# Swapping side chains in a nanobody against ZapA

The target was cell division protein ZapA from Aureispira.

Target sequence: MNKDNLLTIPVVLAGRTYPVLVTQDEVESVQLINQQLNKEFLELQDCYANKLNKQDILSMLLLTYAKDLLEERQKMDLVPVNKRIESIESILEQAFDK

Starting nanobody, numbered sequentially: QVQLVESGGGLVQPGGSLRLSCAASGSIFSESIMGWYRQAPGKQRELVAHITSDGSTKYADSVKGRFTISRDNAKNTVYLQMNSLKPEDTAVYYCNENPSRPPRVARLFAGFLGSWGQGTQVTVSS

Predicted structure:
């Protein structure tokens, strides 16, 4: 299979459609992301009726996901390499015990 | 539309007490999170206390043990009982209303979102 083939898929955000280039293995994940963002966009509009413009909603989504991403990166930086090596060794030992 | 009207502010001596009231008009008071915020001159607006629709409360560390938030759903009113007042409590106090089940992305913006009253001045001075 050729993973370098690019596909154009439509992504709708805040009522505007964007042609987005993805690989075949990215299509499903990008569609799930698009669906989740539109769901959250509509929830904010519905909950705060006419008080939020598109810029407000997009800014709230942006800050929330940026904060989530920063927190996940910080968690990854705190995992010690030695614990990963010990876990791999344990898996290999179990696989050789017959 | 929700409209919020604060009352009960005023001038009080250090160690004194005040009770703030916020009357809500509009549809969904019993399903709302009600809160009190305050803003001193030149400072950012800060949370003082909030009370959920089921009566759970939370307070800023600076007011714990001195202030009590309560609600009367029959009167569509939320209260802030302020005891042992200090000069640093001097501020405009604002009532706030938010939906009880906001979207998760609204959590970081609770101090911006929702409906707001006009504010009532509290001044603590000897």
């Amino acid at each position: 299979m050729n993973k370098d083939n690019l596909l154009t898929i439509p992504v709708v955000l805040a009522g505007r459609t964007y042609p987005v280039l993805v690989t075949q293995d990215e299509v499903e994940s990008v569609q799930l992301i698009n669906q989740q963002l539109n769901k959250e966009f509509l929830e904010l509009q519905d909950c705060y009726a006419n008080k939020l413009n598109k810029q407000d909603i997009l800014s709230m989504l942006l800050l929330t996901y940026a904060k989530d991403l920063l927190e996940e990166r910080q968690k990854m930086d705190l995992v010690p390499v030695n614990k990963r090596i010990e876990s791999i060794e344990s898996i290999l030992e179990q696989a050789f015990d017959k | 539309q929700v409209q919020l009207v604060e009352s009960g502010g005023g001038l009080v001596q250090p160690g004194g007490s005040l009770r703030l009231s916020c009357a809500a008009s509009g549809s969904i008071f019993s399903e709302s999170i009600m809160g009190w915020y305050r803003q001193a001159p030149g400072k950012q607006r800060e949370l003082v206390a909030h009370i959920t629709s089921d009566g759970s409360t939370k307070y800023a560390d600076s007011v714990k043990g001195r202030f009590t938030i309560s609600r009367d759903n029959a009167k569509n009113t939320v209260y802030l009982q302020m005891n042992s007042l200090k000069p640093e409590d001097t501020a405009v106090y604002y009532c706030n209303e938010n939906p009880s089940r906001p979207p998760r992305v609204a959590r970081l913006f609770a101090g911006f979102l929702g409906s707001w009253g006009q504010g009532t001045q509290v001044t603590v001075s000897s």

All structures and outcomes below were computed predictions, unverified by measurement.

## P102V, F109W and A110P

With P102V, F109W and A110P, predicted binding moved downward. In the binder's CDR3 loop, F109 had rested against target M60 and L63, P102 had grazed target C47 and Y48, and A110 had lacked a stable contact. The mutant could not be placed reliably, so its contacts offered no explanation.

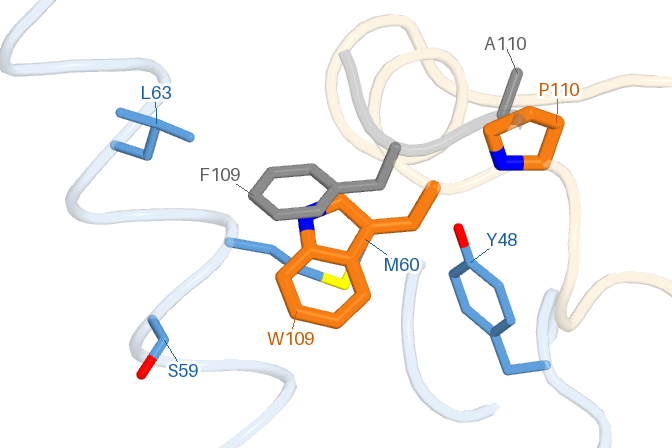
F109W and A110P with target Y48, M60 and L63, showing old side chains in gray, new ones in orange and target residues in blue. Dashes in these pictures mark polar contacts in a single prediction; a bond that most other predictions lack is treated as absent in the text.

## L108E, F109H and G114R

The L108E, F109H and G114R mutant seemed, by prediction, to bind less strongly than the running best. Binder L108 had lain against target L63 and K67, next to F109, while G114 had skimmed target Y48 and K51. No dependable pose emerged, but making both 108 and 109 more polar may have weakened their hydrophobic packing.

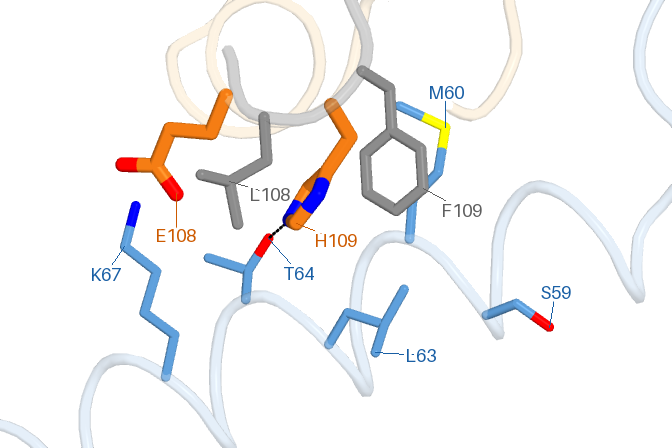
F109H and L108E with target M60, L63, T64 and K67.

## R104K, F109M and G114L

Checked in silico, R104K, F109M and G114L looked like a downgrade. Binder R104 had formed salt bridges with target E40 and D68 and a hydrogen bond with target Y65. Lysine kept the charge but lacked arginine's broad, forked tip, which may have mattered for reaching both acids. With the pose uncertain, the other swaps were also suspects.

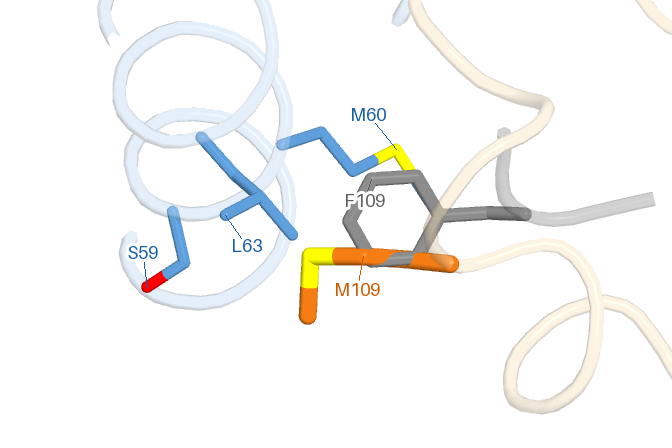
F109M with target S59, M60 and L63.

## A106V, G114T and S115K

After A106V, G114T and S115K, predicted affinity was lower. Binder A106 had touched target Y48, and binder S115 had hydrogen-bonded to target K51. The mutant's placement was unresolved, though a lysine facing K51 could have been repelled, and larger side chains at 106 and 114 could have crowded the loop.

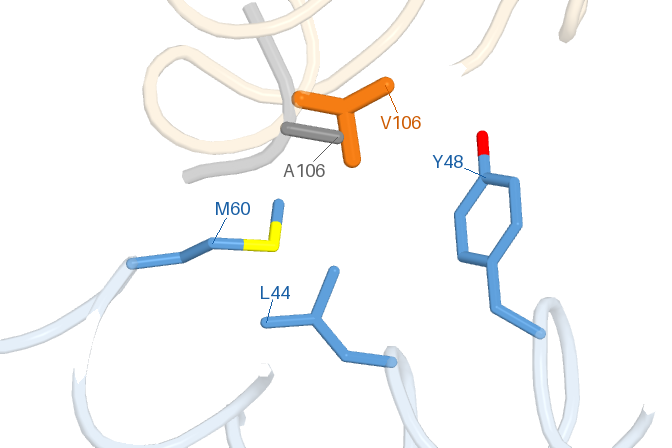
A106V with target L44, Y48 and M60.

## P102V, P103S and F112L

P102V, P103S and F112L made the modelled nanobody bind better. Binder V102 settled against target E43, L44, C47 and Y48, taking over the patch P103 had covered, while S103 made no lasting contact. Binder L112 reached target M60, whereas F112 had only brushed target L52.

Elsewhere, binder R101 gained a salt bridge to target D46, N98 a hydrogen bond to target Y48, and R104 packing against target T64. Binder P99 and A106 lost their packing against target Y48, and V105 left target L61. Removing adjacent prolines may have let the loop refit, though no swap was isolated. This mutant became the running best.

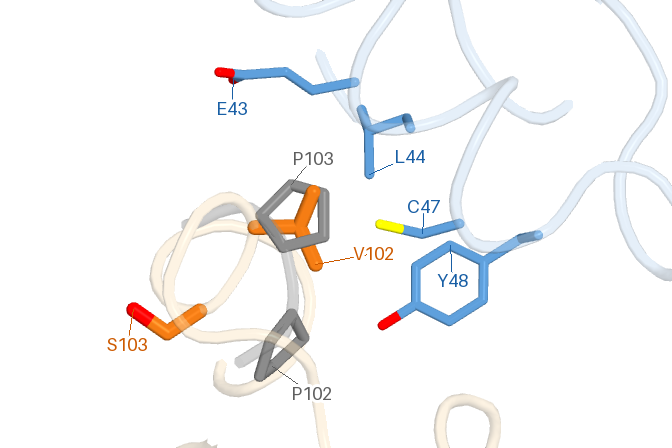
P102V and P103S with target E43, L44, C47 and Y48.

## F109W, A110P and G111E

For F109W, A110P and G111E, the direction of predicted binding was upward. Binder W109 covered target M60 and L63 as F109 had, perhaps more fully with its larger ring. Positions 110 and 111 still had no steady partner. Binder L112 traded packing against target M60 for a backbone hydrogen bond to target K51, N98 lost its bond to target Y48, and L108 left target L63.

All three swaps were carried forward. P102V, F109W and A110P had fared worse on the starting design, so their value apparently depended on the surrounding loop.

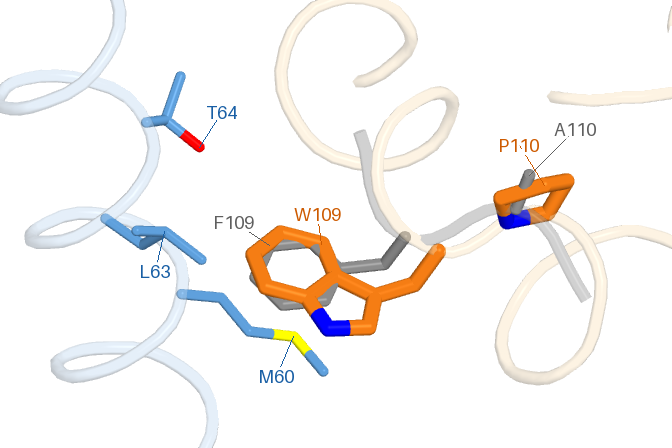
F109W and A110P with target M60, L63 and T64.

## L108K, L112I and G114A

The L108K, L112I and G114A mutant appeared in the model to bind far less strongly than the running best. Binder L108 had leaned on target T64 and K67, so a lysine there may have met charge repulsion. The other swaps could have disturbed the backbone near target K51, but no reliable pose settled the matter.

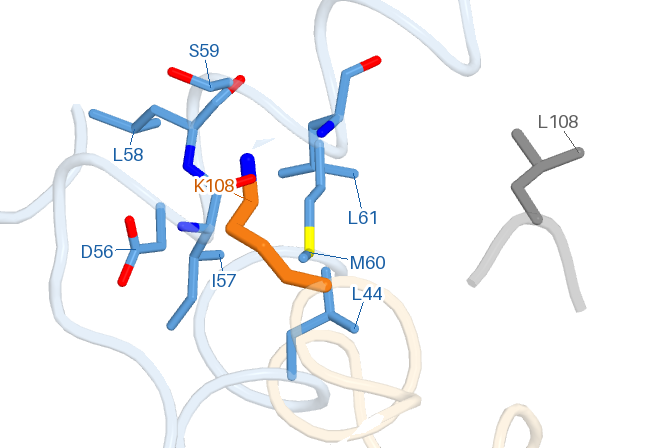
L108K, overlaid on the earlier design's pose, with target L44 and D56 through L61.

## P99E, V102F and R104P

On computational inspection, P99E, V102F and R104P looked like a severe downgrade. Binder P99 and V102 had both met target C47, where a new charge or a bulky ring might have fitted poorly. Proline at 104 could not supply the salt bridges to target E40 and D68. The new contacts remained uncertain.

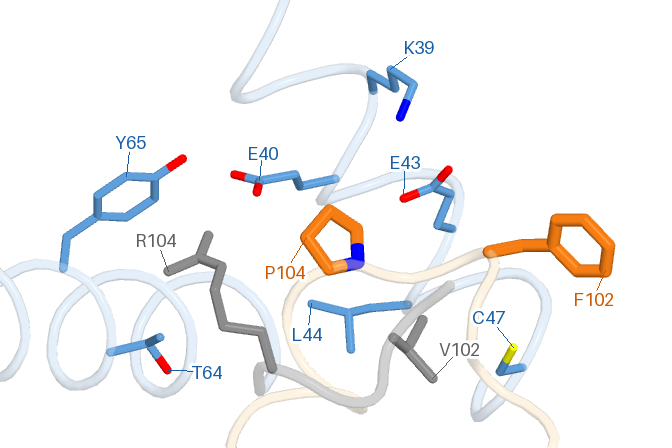
V102F and R104P, overlaid on the earlier design's pose, with target E40, E43, L44, C47 and T64.

## W109R and L113I

After W109R and L113I, computed affinity was far lower. Binder L113 had nestled among target Y48, L52 and M60, adjoining the patch under W109. The mutant lacked a trustworthy pose. Plausibly, arginine's charge suited this hydrophobic surface poorly, or isoleucine's branching near the backbone spoiled the fit.

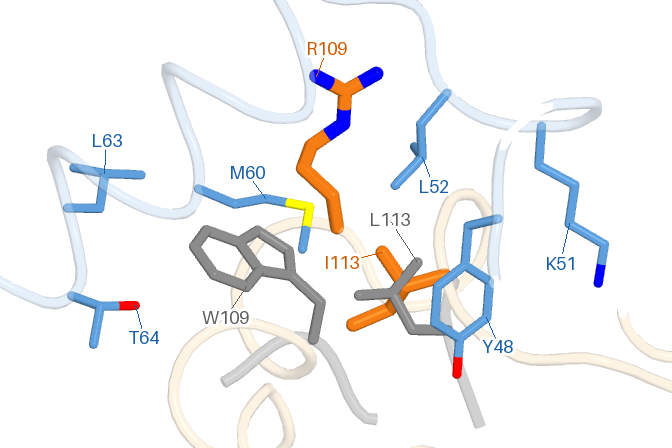
L113I and W109R with target Y48, L52, M60 and L63.

## N98S, R101K and L112G

N98S, R101K and L112G were predicted to make the nanobody bind far worse. Binder R101 had lain along target E43 and paired with target D46, while N98 had only grazed target Y48. Lysine's shorter reach might have weakened that pairing, and glycine might have loosened the backbone bonded to target K51. Neither idea could be checked without a credible pose.

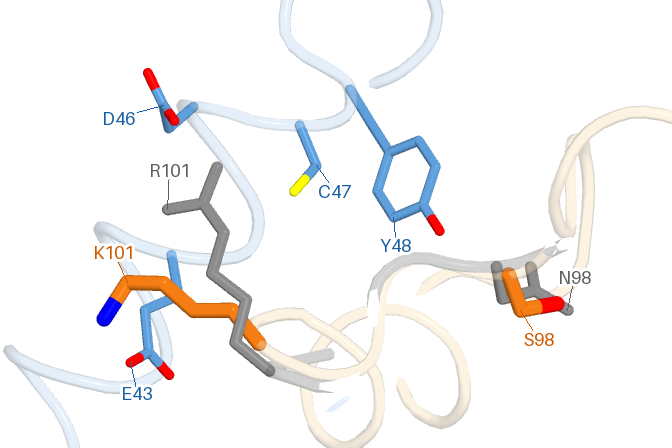
R101K and N98S, overlaid on the earlier design's pose, with target E43, D46, C47 and Y48.

## R101K, A106F and W109F

With R101K, A106F and W109F, predicted binding went sharply downward. Binder K101 lost arginine's contacts with target E43 and D46. Binder F106 pressed against target Y48, which A106 had merely brushed, and F109 still covered target M60 and L63.

The pose shifted, with binder P99 losing target C47 and V102 losing target E43 and L44. The added ring may have displaced the loop, or the missing salt bridge may have released it.

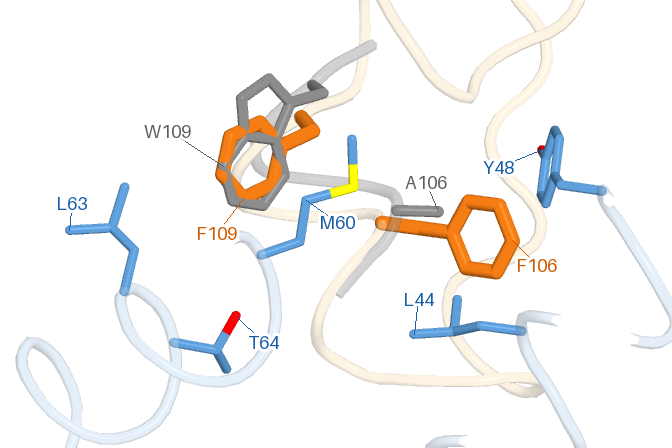
W109F and A106F with target L44, Y48, M60 and L63.

## P99G, V102D and L113N

The modelled P99G, V102D and L113N mutant seemed to bind much less strongly than the running best. All the replaced side chains had supplied nonpolar packing around target C47 or Y48. No convincing placement was found, but glycine and polar replacements probably packed poorly, and binder D102 may have repelled target E43.

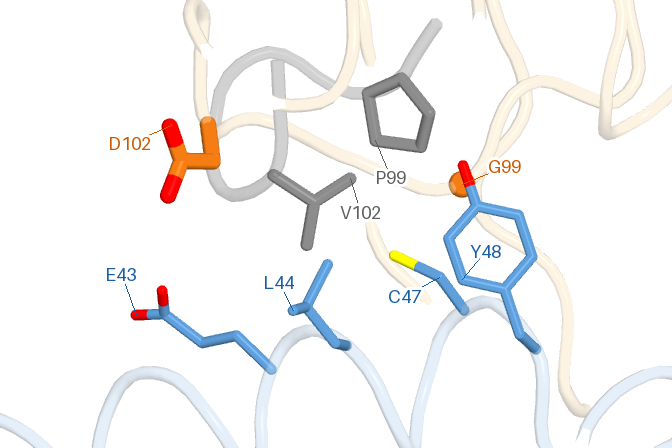
V102D and P99G with target E43, L44, C47 and Y48.

## R101K, R104F and L113F

Tested in silico, R101K, R104F and L113F looked like a major downgrade. Both binder arginines had paired with target acids, something phenylalanine at 104 could not do. A ring at 113 may also have been too large beside target Y48, L52 and M60. The pose was too uncertain to distinguish these causes.

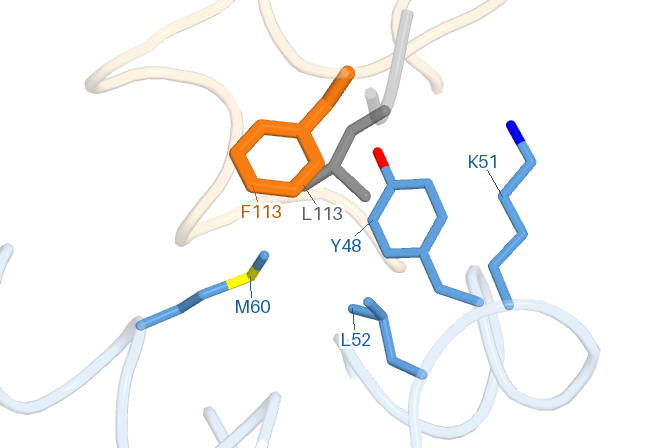
L113F, overlaid on the earlier design's pose, with target Y48, K51, L52 and M60.

## R101Q and L108V

After R101Q and L108V, expected affinity was much lower. Glutamine removed the charge that had paired with target D46, and valine shortened the side chain facing target T64 and K67. The new contacts were unresolved. Every mutant replacing binder R101 had fared far worse, suggesting a need for arginine, although other swaps always came along.

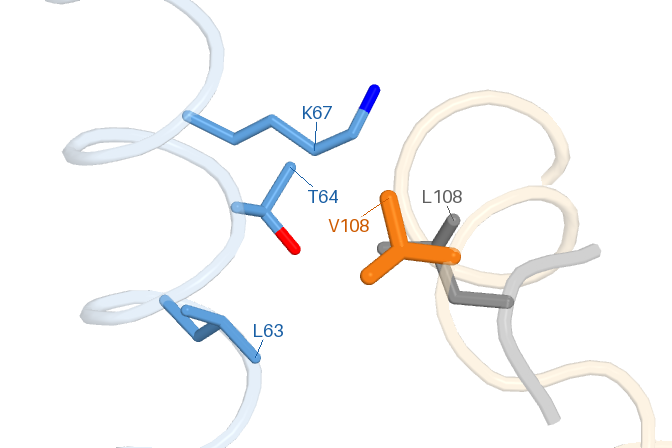
L108V with target L63, T64 and K67.

## R104N, L113I and G114P

R104N, L113I and G114P made the nanobody bind far worse in the prediction. Asparagine was short and neutral where binder R104 had bridged target E40 and D68. Isoleucine and proline could also have distorted the loop near target K51 and L52, though no firm pose showed this.

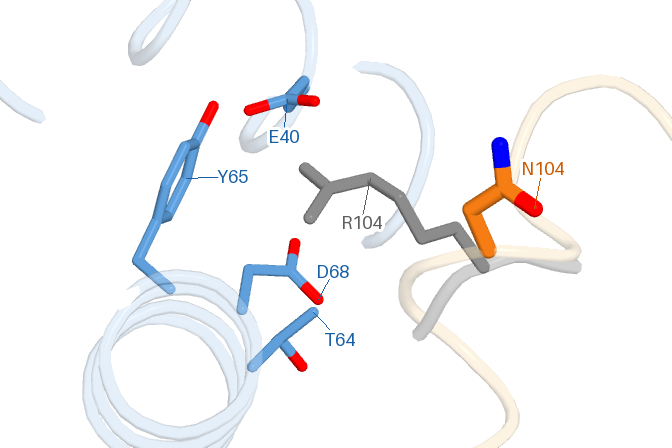
R104N, overlaid on the earlier design's pose, with target E40, T64, Y65 and D68.

## I33V and L108N

With I33V and L108N, predicted binding moved upward. Binder N108 hydrogen-bonded to target T64 and K67, where leucine had only packed. A neutral amide plausibly suited these polar partners. Binder position 33, in CDR1, had no stable target contact before or after, but an indirect contribution remained possible. Both swaps were kept.

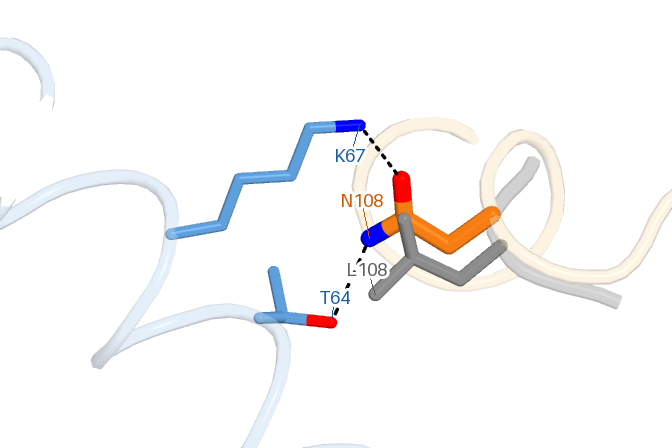
L108N, with the old binder overlaid on the new pose, beside target T64 and K67.

## The resulting design

The overall best carried I33V, P102V, P103S, L108N, F109W, A110P, G111E and F112L. It was predicted to bind far better than the start, with a confidently modelled interface.

Final sequence: QVQLVESGGGLVQPGGSLRLSCAASGSIFSESVMGWYRQAPGKQRELVAHITSDGSTKYADSVKGRFTISRDNAKNTVYLQMNSLKPEDTAVYYCNENPSRVSRVARNWPELLGSWGQGTQVTVSS

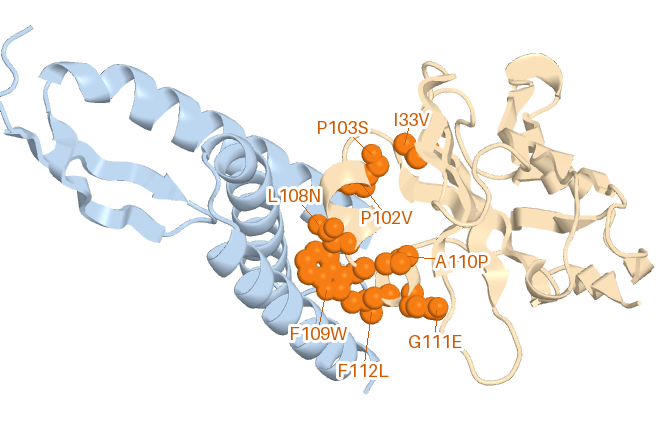
The final complex, with the target pale blue, the binder pale orange and side chains changed from the start as orange spheres.

## What ZapA wanted from a binder

The predictions favored a CDR3 with arginines at 101, facing target D46, and at 104, facing target E40 and D68. They favored compact nonpolar side chains nearby: binder P99 on target C47, V102 on target E43, L44, C47 and Y48, and V105 on target L44, M60 and T64.

Around target M60, the preferred binder residues were an aromatic at 109 and leucine at 113. Hydrogen bonds completed the interface, from binder N108 to target T64 and K67 and from the backbone of binder L112 to target K51, with L112 also resting against target F96.

The predictions disfavored mutants that replaced either arginine, put charge at 102, 108 or 109, reshaped L113, or enlarged A106 or G114. Because swaps always came in groups, these preferences were inferences, and they could change with the surrounding loop.